Biochemist: The target is a DUF1425 domain-containing protein from Pasteurellaceae, and the binder is an antibody Fv.

Target sequence: MMFKWVPFAIFSLFLTACGNNPQSYITGKSEPIVNIDAAINPYIEINAKSDSLSVKNVSQHPLQMVYKLFWYDKLGVSQSNDIEELGKNWQSLWLNAQEKQNISLVKPTIESENYRIYIKK

Starting Fv: VH: EVQLVQSGAEVKKPGSSVKVSCKASGGNFRSAEISWVRQAPGQGLEWMGAIIVIKDYANYAQKFQGRVTITADESTSTAYMELSSLRSEDTAVYYCARGLSSSGGGAYWGQGTLVTVSS VL: NFMLTQPHSVSESPGKTVTISCTRSSGSITDDHVQWYQQRPGSAPTTVIYENNKRASGVPDRFSGSIDSSSNSASLTISGLKTEDEADYYCQSWDIDTFVDVFGGGTKLTVL

The predicted pose of the binder on its target:
């Protein structure tokens, strides 16, 4: 009999808490920080780079979610513009089954260097 | 072409567990979402849960939460559904299916596995 | 979750047309695609319609699917009925808010 893991779920919780961090929050190297709400995380894959950002729906169902980008300069100071101040903070994203979409990385200021994406249901 | 072949019929006693297998061939198993749907005698189709293989993530219908476990083994291209604490009302044909809401030609169904729960 | 309500049974004569409805109880029928499955006695279900109105491979063009937003429903229409169409038919959709699949209660089609 294979050892089936209720402990696997517990082990996964430890992985998300800390102690095993291949999820690099490397700052200063232009790698963006990705925060995915637990409700949507099992259904998507995010590929976030300094010059590109894509989200893929890995399920067989359409997904509706929202995302928000926060921009920072090389010193970590938040960047925003008038459009961002006036509009909703959250942008809508609809993905059909297995669909991948690129998210536009429009810098709010010329000082904008790095971004952080938050994505939720 | 995707084919799903399930394990054979089982007779179980109340309080025991059953584990039904669903072996996939054709298509890419890693990218699959495999669902489990049951049908009691004379009744309709009832969704139990599904697994997204690449994420190793299963979601369950609330009715079965705590009694059902859905897993997948990529090395054998096989999904499993285990139902514990069996009762007579769990007597049903259990189906696996791939792509229930798929945009790619519709769902593929296994042949079904009859599980009979009797004392 | 929402429910999908189908008539329990429908019947019609060979050569005629039947329509099987599938009404969604809450949220919009347009939130996700509707599928239709045929199940003959003793057999596994098979797909007849996917993505609201697309026929699965090998399904005759006398089978069609449609969506009616005003009645919040989907329909399966079978024209030129044949005795081999006698089966149970299920609609199915997905709840985008809770990530679960929902089946209609099923409709027994009798071809008299």
């Amino acid at each position: 009999m294979m050892f089936k893991w209720v402990p696997f779920a517990i082990f996964s919780l430890f992985l998300t808490a800390c102690g095993n961090n291949p999820q690099s929050y490397i700052t200063g190297k232009s790698e963006p920080i990705v925060n995915i709400d637990a409700a949507i995380n099992p259904y998507i894959e995010i590929n976030a780079k300094s010059d590109s950002l894509s989200v893929k729906n890995v399920s067989q169902h359409p997904l509706q979610m929202v995302y928000k980008l926060f921009w920072y300069d090389k010193l970590g100071v938040s960047q925003s513009n008038d459009i961002e101040e006036l509009g909703k903070n959250w942008q809508s994203l609809w993905l059909n089954a297995q669909e991948k979409q690129n998210i536009s990385l429009v810098k709010p200021t010329i000082e904008s260097e790095n971004y952080r994406i938050y994505i939720k249901k | 072409e995707v084919q799903l072949v399930q394990s054979g019929a089982e007779v179980k006693k109340p309080g025991s567990s059953v584990k039904v297998s669903c072996k996939a061939s054709g298509g890419n198993f890693r990218s699959a979402e495999i669902s489990w749907v049951r049908q009691a005698p004379g009744q309709g189709l009832e969704w139990m849960g599904a697994i997204i293989v690449i994420k190793d993530y299963a979601n369950y219908a609330q009715k079965f939460q705590g009694r059902v476990t859905i897993t997948a083994d990529e090395s054998t291209s096989t999904a499993y559904m285990e139902l514990s604490s069996l009762r007579s009302e769990d007597t049903a044909v259990y189906y696996c299916a791939r792509g229930l809401s798929s945009s790619g030609g519709g769902a593929y169904w296994g042949q079904g596995t009859l599980v009979t729960v009797s004392s | 979750n929402f429910m999908l309500t189908q008539p329990h049974s429908v019947s019609e004569s060979p050569g005629k047309t039947v329509t099987i409805s599938c009404t969604r109880s809450s949220g919009s029928i347009t939130d996700d695609h509707v599928q239709w499955y045929q199940q003959r006695p003793g057999s596994a279900p098979t797909t007849v319609i996917y993505e609201n109105n697309k026929r699965a491979s090998g399904v005759p063009d006398r089978f069609s699917g449609s969506i009616d937003s005003s009645s919040n429903s989907a329909s399966l229409t079978i024209s030129g009925l044949k005795t081999e169409d006698e089966a149970d038919y299920y609609c199915q959709s997905w709840d985008i808010d809770t990530f679960v699949d929902v089946f209609g209660g099923g409709t027994k089609l009798t071809v008299l």

Where is the site?

Structural biologist: It centres on the target's V58 to P62 loop, with the N41 to Y43 helix, L63 and the terminal K121 nearby. HC and LC mark the antibody's heavy and light chains, each numbered sequentially; residues without a chain label are the target's. All structures and binding outcomes here come from computation, not measurement.

Biochemist: The first design pairs HC L100Y in CDR-H3 with LC W94Y in CDR-L3. What happens?

Structural biologist: Predicted binding is improved, making this the baseline, the design that further replacements build on. HC Y100 grazes Q60, where leucine has no lasting contact. LC Y94 still rests against H61 but lacks tryptophan's hydrogen bond to it and its contacts with P62 and L63. HC E33 and HC S101 also lose hydrogen bonds to H61. Meanwhile, K121 gains a salt bridge to LC D97 and a hydrogen bond to the LC I96 backbone, which may compensate. Neither replacement can be credited alone.

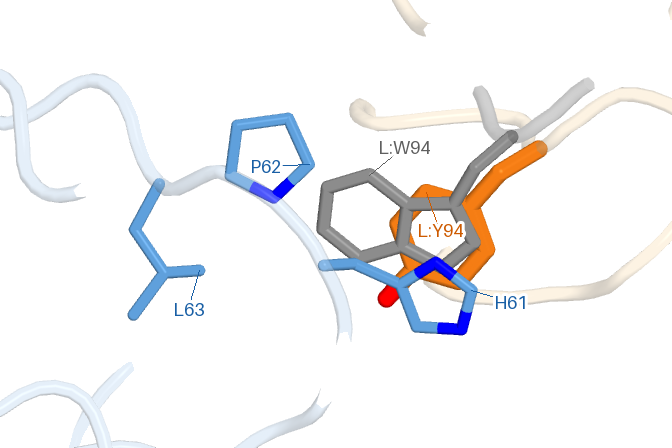
LC W94Y, with the old side chain gray, the new one orange, and target H61, P62 and L63 blue. These views use one predicted model apiece and draw its polar contacts as dashes; some don't hold up in repeat predictions, and the text doesn't count them.

Biochemist: What about HC E33I in CDR-H1 with LC D31Y in CDR-L1?

Structural biologist: Predicted affinity decreases sharply, and no reliable bound arrangement emerges. In the baseline, HC E33 lies against Q60 and hydrogen-bonds to its backbone, while LC D31 only brushes P62 and W94. Isoleucine's side chain cannot make that bond, a plausible cause, though the tyrosine may contribute.

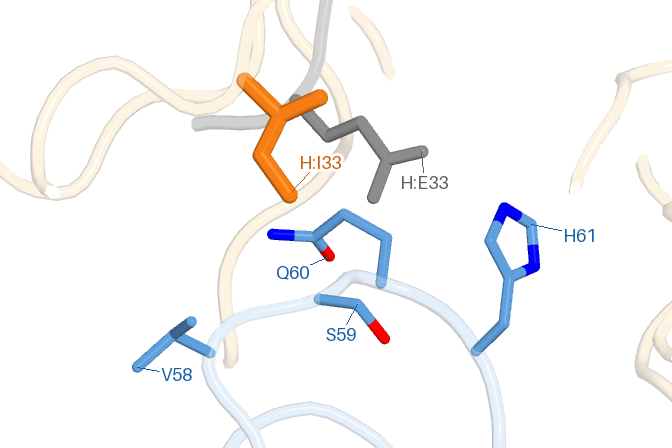
HC E33I beside target V58, S59, Q60 and H61.

Biochemist: And HC G99H, HC S102D and HC A107W, all in CDR-H3?

Structural biologist: Computed binding goes up, and all three are carried forward. Glycine hardly reaches Q60, whereas HC H99 fits against Q60 and H61 and hydrogen-bonds to H61. The other two positions have no persistent target contact before or after, so histidine is the likeliest contributor, although this design doesn't isolate it.

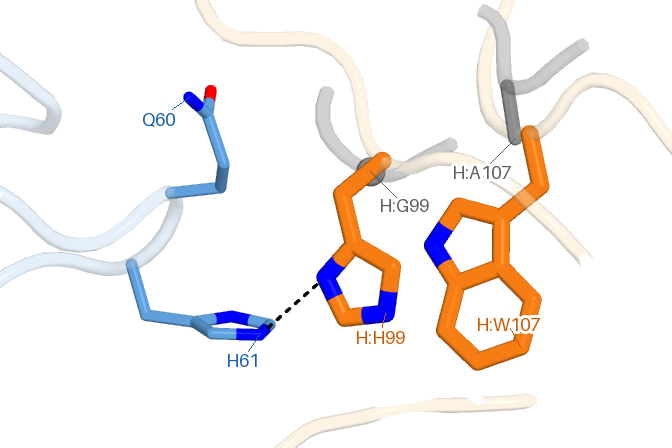
HC G99H and HC A107W, with target Q60 and H61.

Biochemist: Suppose HC S31R in CDR-H1 joins LC I96D and LC D97A in CDR-L3?

Structural biologist: Predicted binding is essentially unchanged, so the baseline stays. LC A97 gives up the salt bridge to K121, but LC D96 forms one in place of isoleucine's backbone hydrogen bond. The charge can apparently come from either position. HC R31 skims Q60 and Q98 as serine does, and HC H99 loses touch with H61.

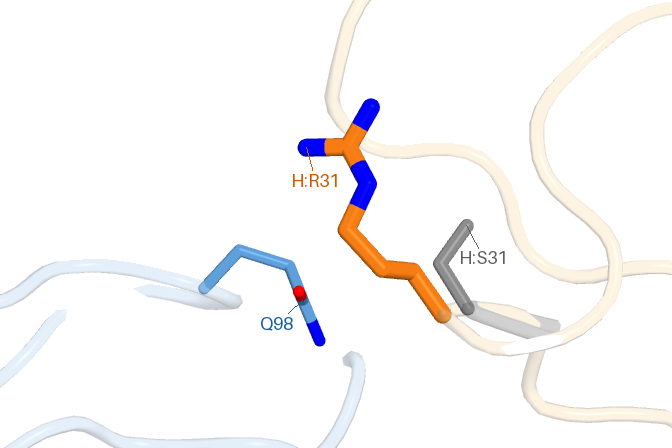
HC S31R near target Q98.

Biochemist: How do HC I54M and HC Y57L fare in CDR-H2?

Structural biologist: That design is predicted to bind worse and is set aside. Methionine retains V58 and adds E45; leucine retains P42 but trades Y43 for N41. Losing aromatic packing on Y43 may matter, as may HC H99 parting from H61. New contacts elsewhere, including a hydrogen bond from HC N59 to Y43, apparently don't compensate.

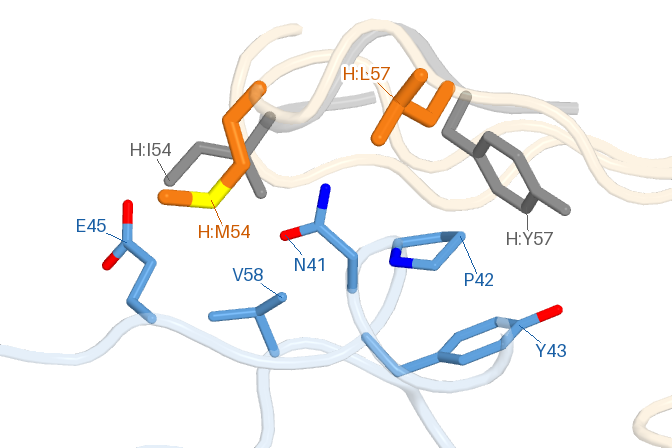
HC Y57L and HC I54M among target N41, P42, Y43, E45 and V58.

Biochemist: What if HC I54V accompanies LC F99L in CDR-L3?

Structural biologist: Predicted binding is reduced, so neither is kept. Valine preserves the V58 contact. LC F99 spans Y43, L63 and K121, but leucine reaches only Y43. That patch is probably underfilled, even though LC D101 gains a hydrogen bond to H61.

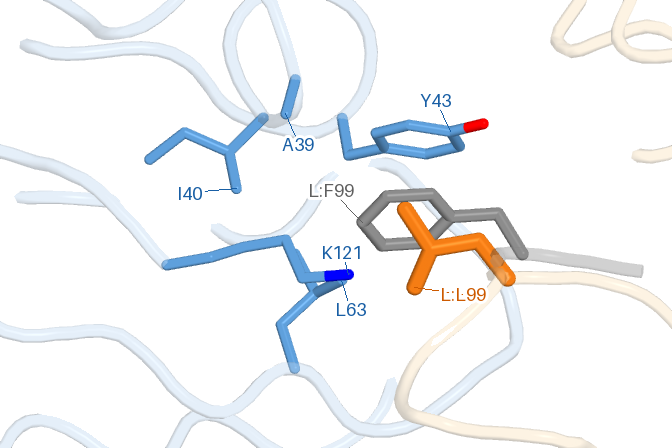
LC F99L with target A39, I40, Y43, L63 and K121.

Biochemist: And HC S31N with HC S101T in CDR-H3?

Structural biologist: Computed binding holds about level, and the baseline stands. Both serines lightly touch Q60 and Q98, and their replacements graze only Q60. Such marginal contacts seem to contribute little.

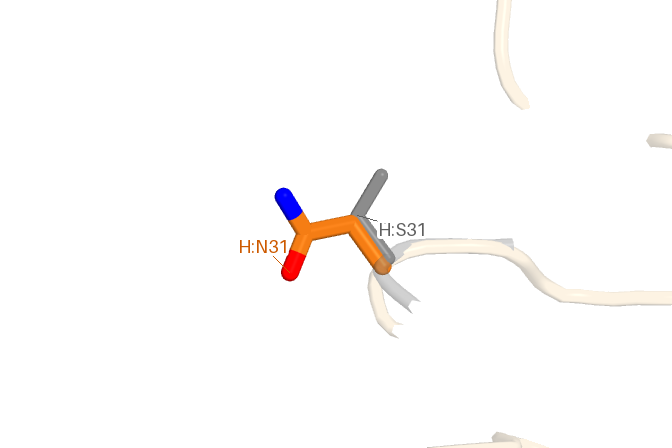
HC S31N, with no target residue close enough to draw.

Biochemist: What does LC F99W do alone?

Structural biologist: Computed binding goes down steeply, so phenylalanine stays. Tryptophan keeps Y43, L63 and K121 and adds A39 and I40, so the contacts don't explain the loss. Perhaps the larger ring fits only with strain.

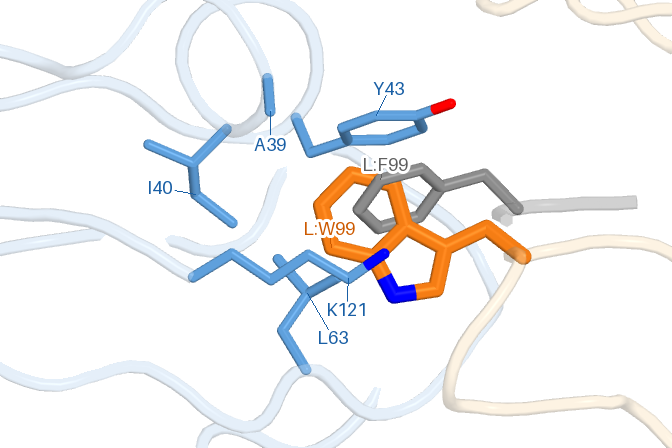
LC F99W amid target A39, I40, Y43, L63 and K121.

Biochemist: And LC D101N, also in CDR-L3?

Structural biologist: Predicted affinity is about the same, and the replacement isn't adopted. Aspartate and asparagine both scarcely reach H61, suggesting that charge matters little at this side-chain length.

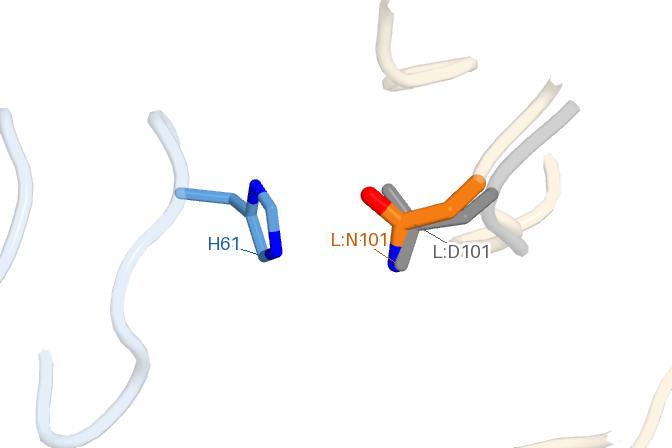
LC D101N near target H61.

Biochemist: How about combining HC E33Y, HC S101E and the reversion LC Y94W?

Structural biologist: Predicted binding is greatly reduced, leaving the baseline in place. HC Y33 leans on S59 and Q60 without glutamate's bond to the Q60 backbone. HC E101 loses serine's faint contacts, while LC W94 meets H61 as tyrosine does. Elsewhere, HC I52 leaves S59, HC I54 leaves V58, and HC H99 loses its hydrogen bond to H61. The added bulk may displace the target loop, but no single replacement can be blamed.

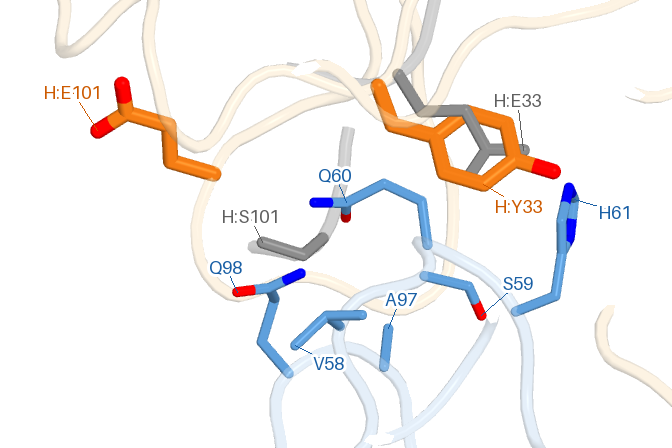
HC E33Y and HC S101E with target V58 to H61, A97 and Q98.

Biochemist: What follows from LC Y94Q and LC D97K?

Structural biologist: The design is predicted to bind far worse and is dropped. It has no dependable modelled placement, so I can only infer why: glutamine removes the ring lying against H61, and lysine puts a positive charge where aspartate pairs with the positive K121.

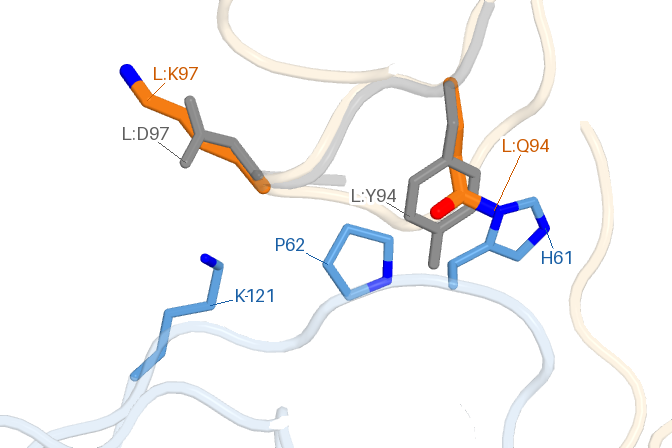
LC Y94Q and LC D97K laid onto the baseline's pose, with target H61, P62 and K121.

Biochemist: What about LC D101E by itself?

Structural biologist: Predicted affinity increases, and this becomes the baseline. Where aspartate only brushes H61, glutamate hydrogen-bonds to it. Since the shorter asparagine makes little difference, the extra methylene probably supplies the necessary reach.

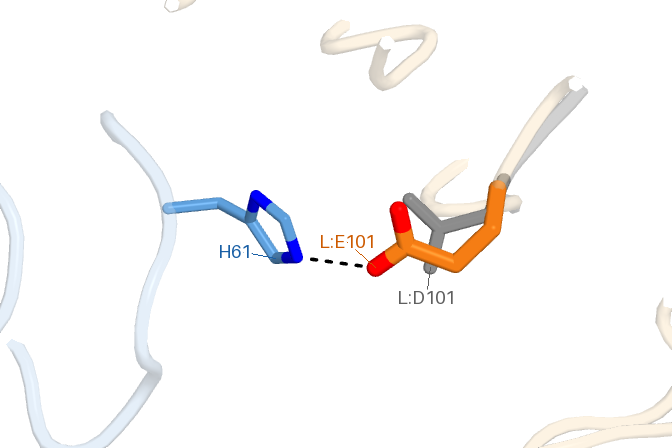
LC D101E near target H61.

Biochemist: And HC I52W in CDR-H2, together with HC H99S and LC I96E?

Structural biologist: Computed binding goes down dramatically, with no convincing complex, so none is retained. In the baseline, HC I52 nestles against Y43 and S59, HC H99 engages Q60 and H61, and LC I96 now rests on target W94. Tryptophan may crowd its site, serine may fall short, and glutamate may suit an aromatic neighbour poorly, but these effects can't be separated.

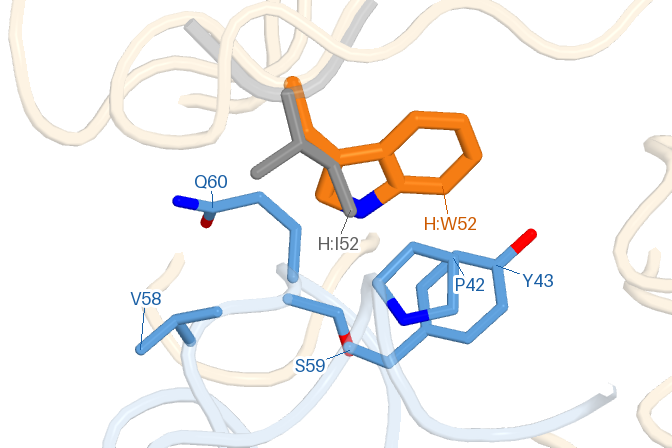
HC I52W with target P42, Y43, V58, S59 and Q60.

Biochemist: What is the effect of HC Y100T?

Structural biologist: Predicted binding is roughly unchanged, and tyrosine stays. Its ring lies against Q60 in this baseline, whereas threonine makes only glancing contact. Neighbouring HC S101 gains backbone and side-chain hydrogen bonds to Q60, possibly balancing the loss.

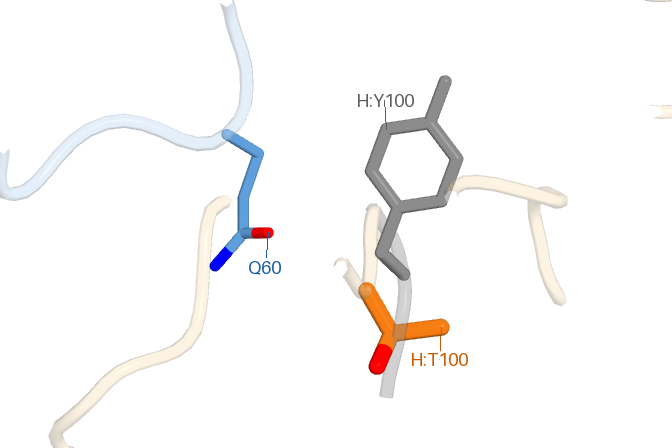
HC Y100T beside target Q60.

Biochemist: Which design is best overall?

Structural biologist: The one carrying HC G99H, HC L100Y, HC S102D, HC A107W, LC W94Y and LC D101E. It is predicted to bind far better than the start, with moderate confidence in its modelled interface.

Final Fv: VH: EVQLVQSGAEVKKPGSSVKVSCKASGGNFRSAEISWVRQAPGQGLEWMGAIIVIKDYANYAQKFQGRVTITADESTSTAYMELSSLRSEDTAVYYCARHYSDSGGGWYWGQGTLVTVSS VL: NFMLTQPHSVSESPGKTVTISCTRSSGSITDDHVQWYQQRPGSAPTTVIYENNKRASGVPDRFSGSIDSSSNSASLTISGLKTEDEADYYCQSYDIDTFVEVFGGGTKLTVL

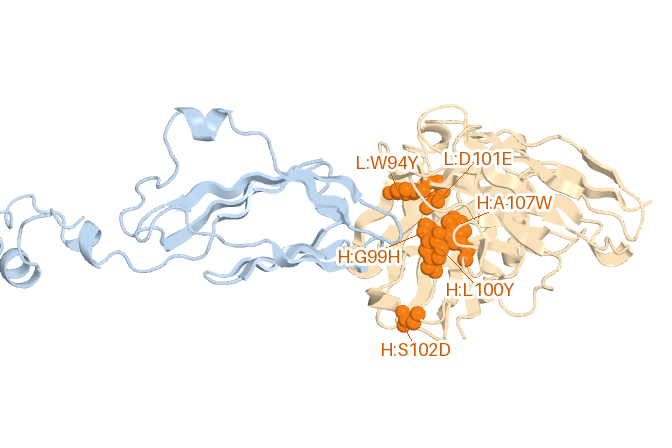
The whole final complex, with the target pale blue, the binder pale orange, and side chains that differ from the start as orange spheres.

Biochemist: So what does this target want from a binder?

Structural biologist: The predictions favor polar side chains long enough to reach its central loop: HC E33 for the Q60 backbone, and HC H99 and LC E101 for H61, with the LC Y94 ring alongside. Around these, they favor snug packing: HC I52 on Y43 and S59, HC I54 on V58, HC Y57 on P42 and Y43, and LC F99 across Y43, L63 and K121. An acidic residue near K121, such as LC D97, also suits the site. HC K55 hydrogen-bonds to the N41 and I44 backbones, though no replacement tests it.

The predictions argue most directly against enlarging LC F99 to tryptophan. Combined replacements also caution against shrinking it, giving up HC E33 or HC Y57, adding bulk at HC I52, or facing K121 with a positive charge. Reach and fit appear to matter more than simply touching more of the target.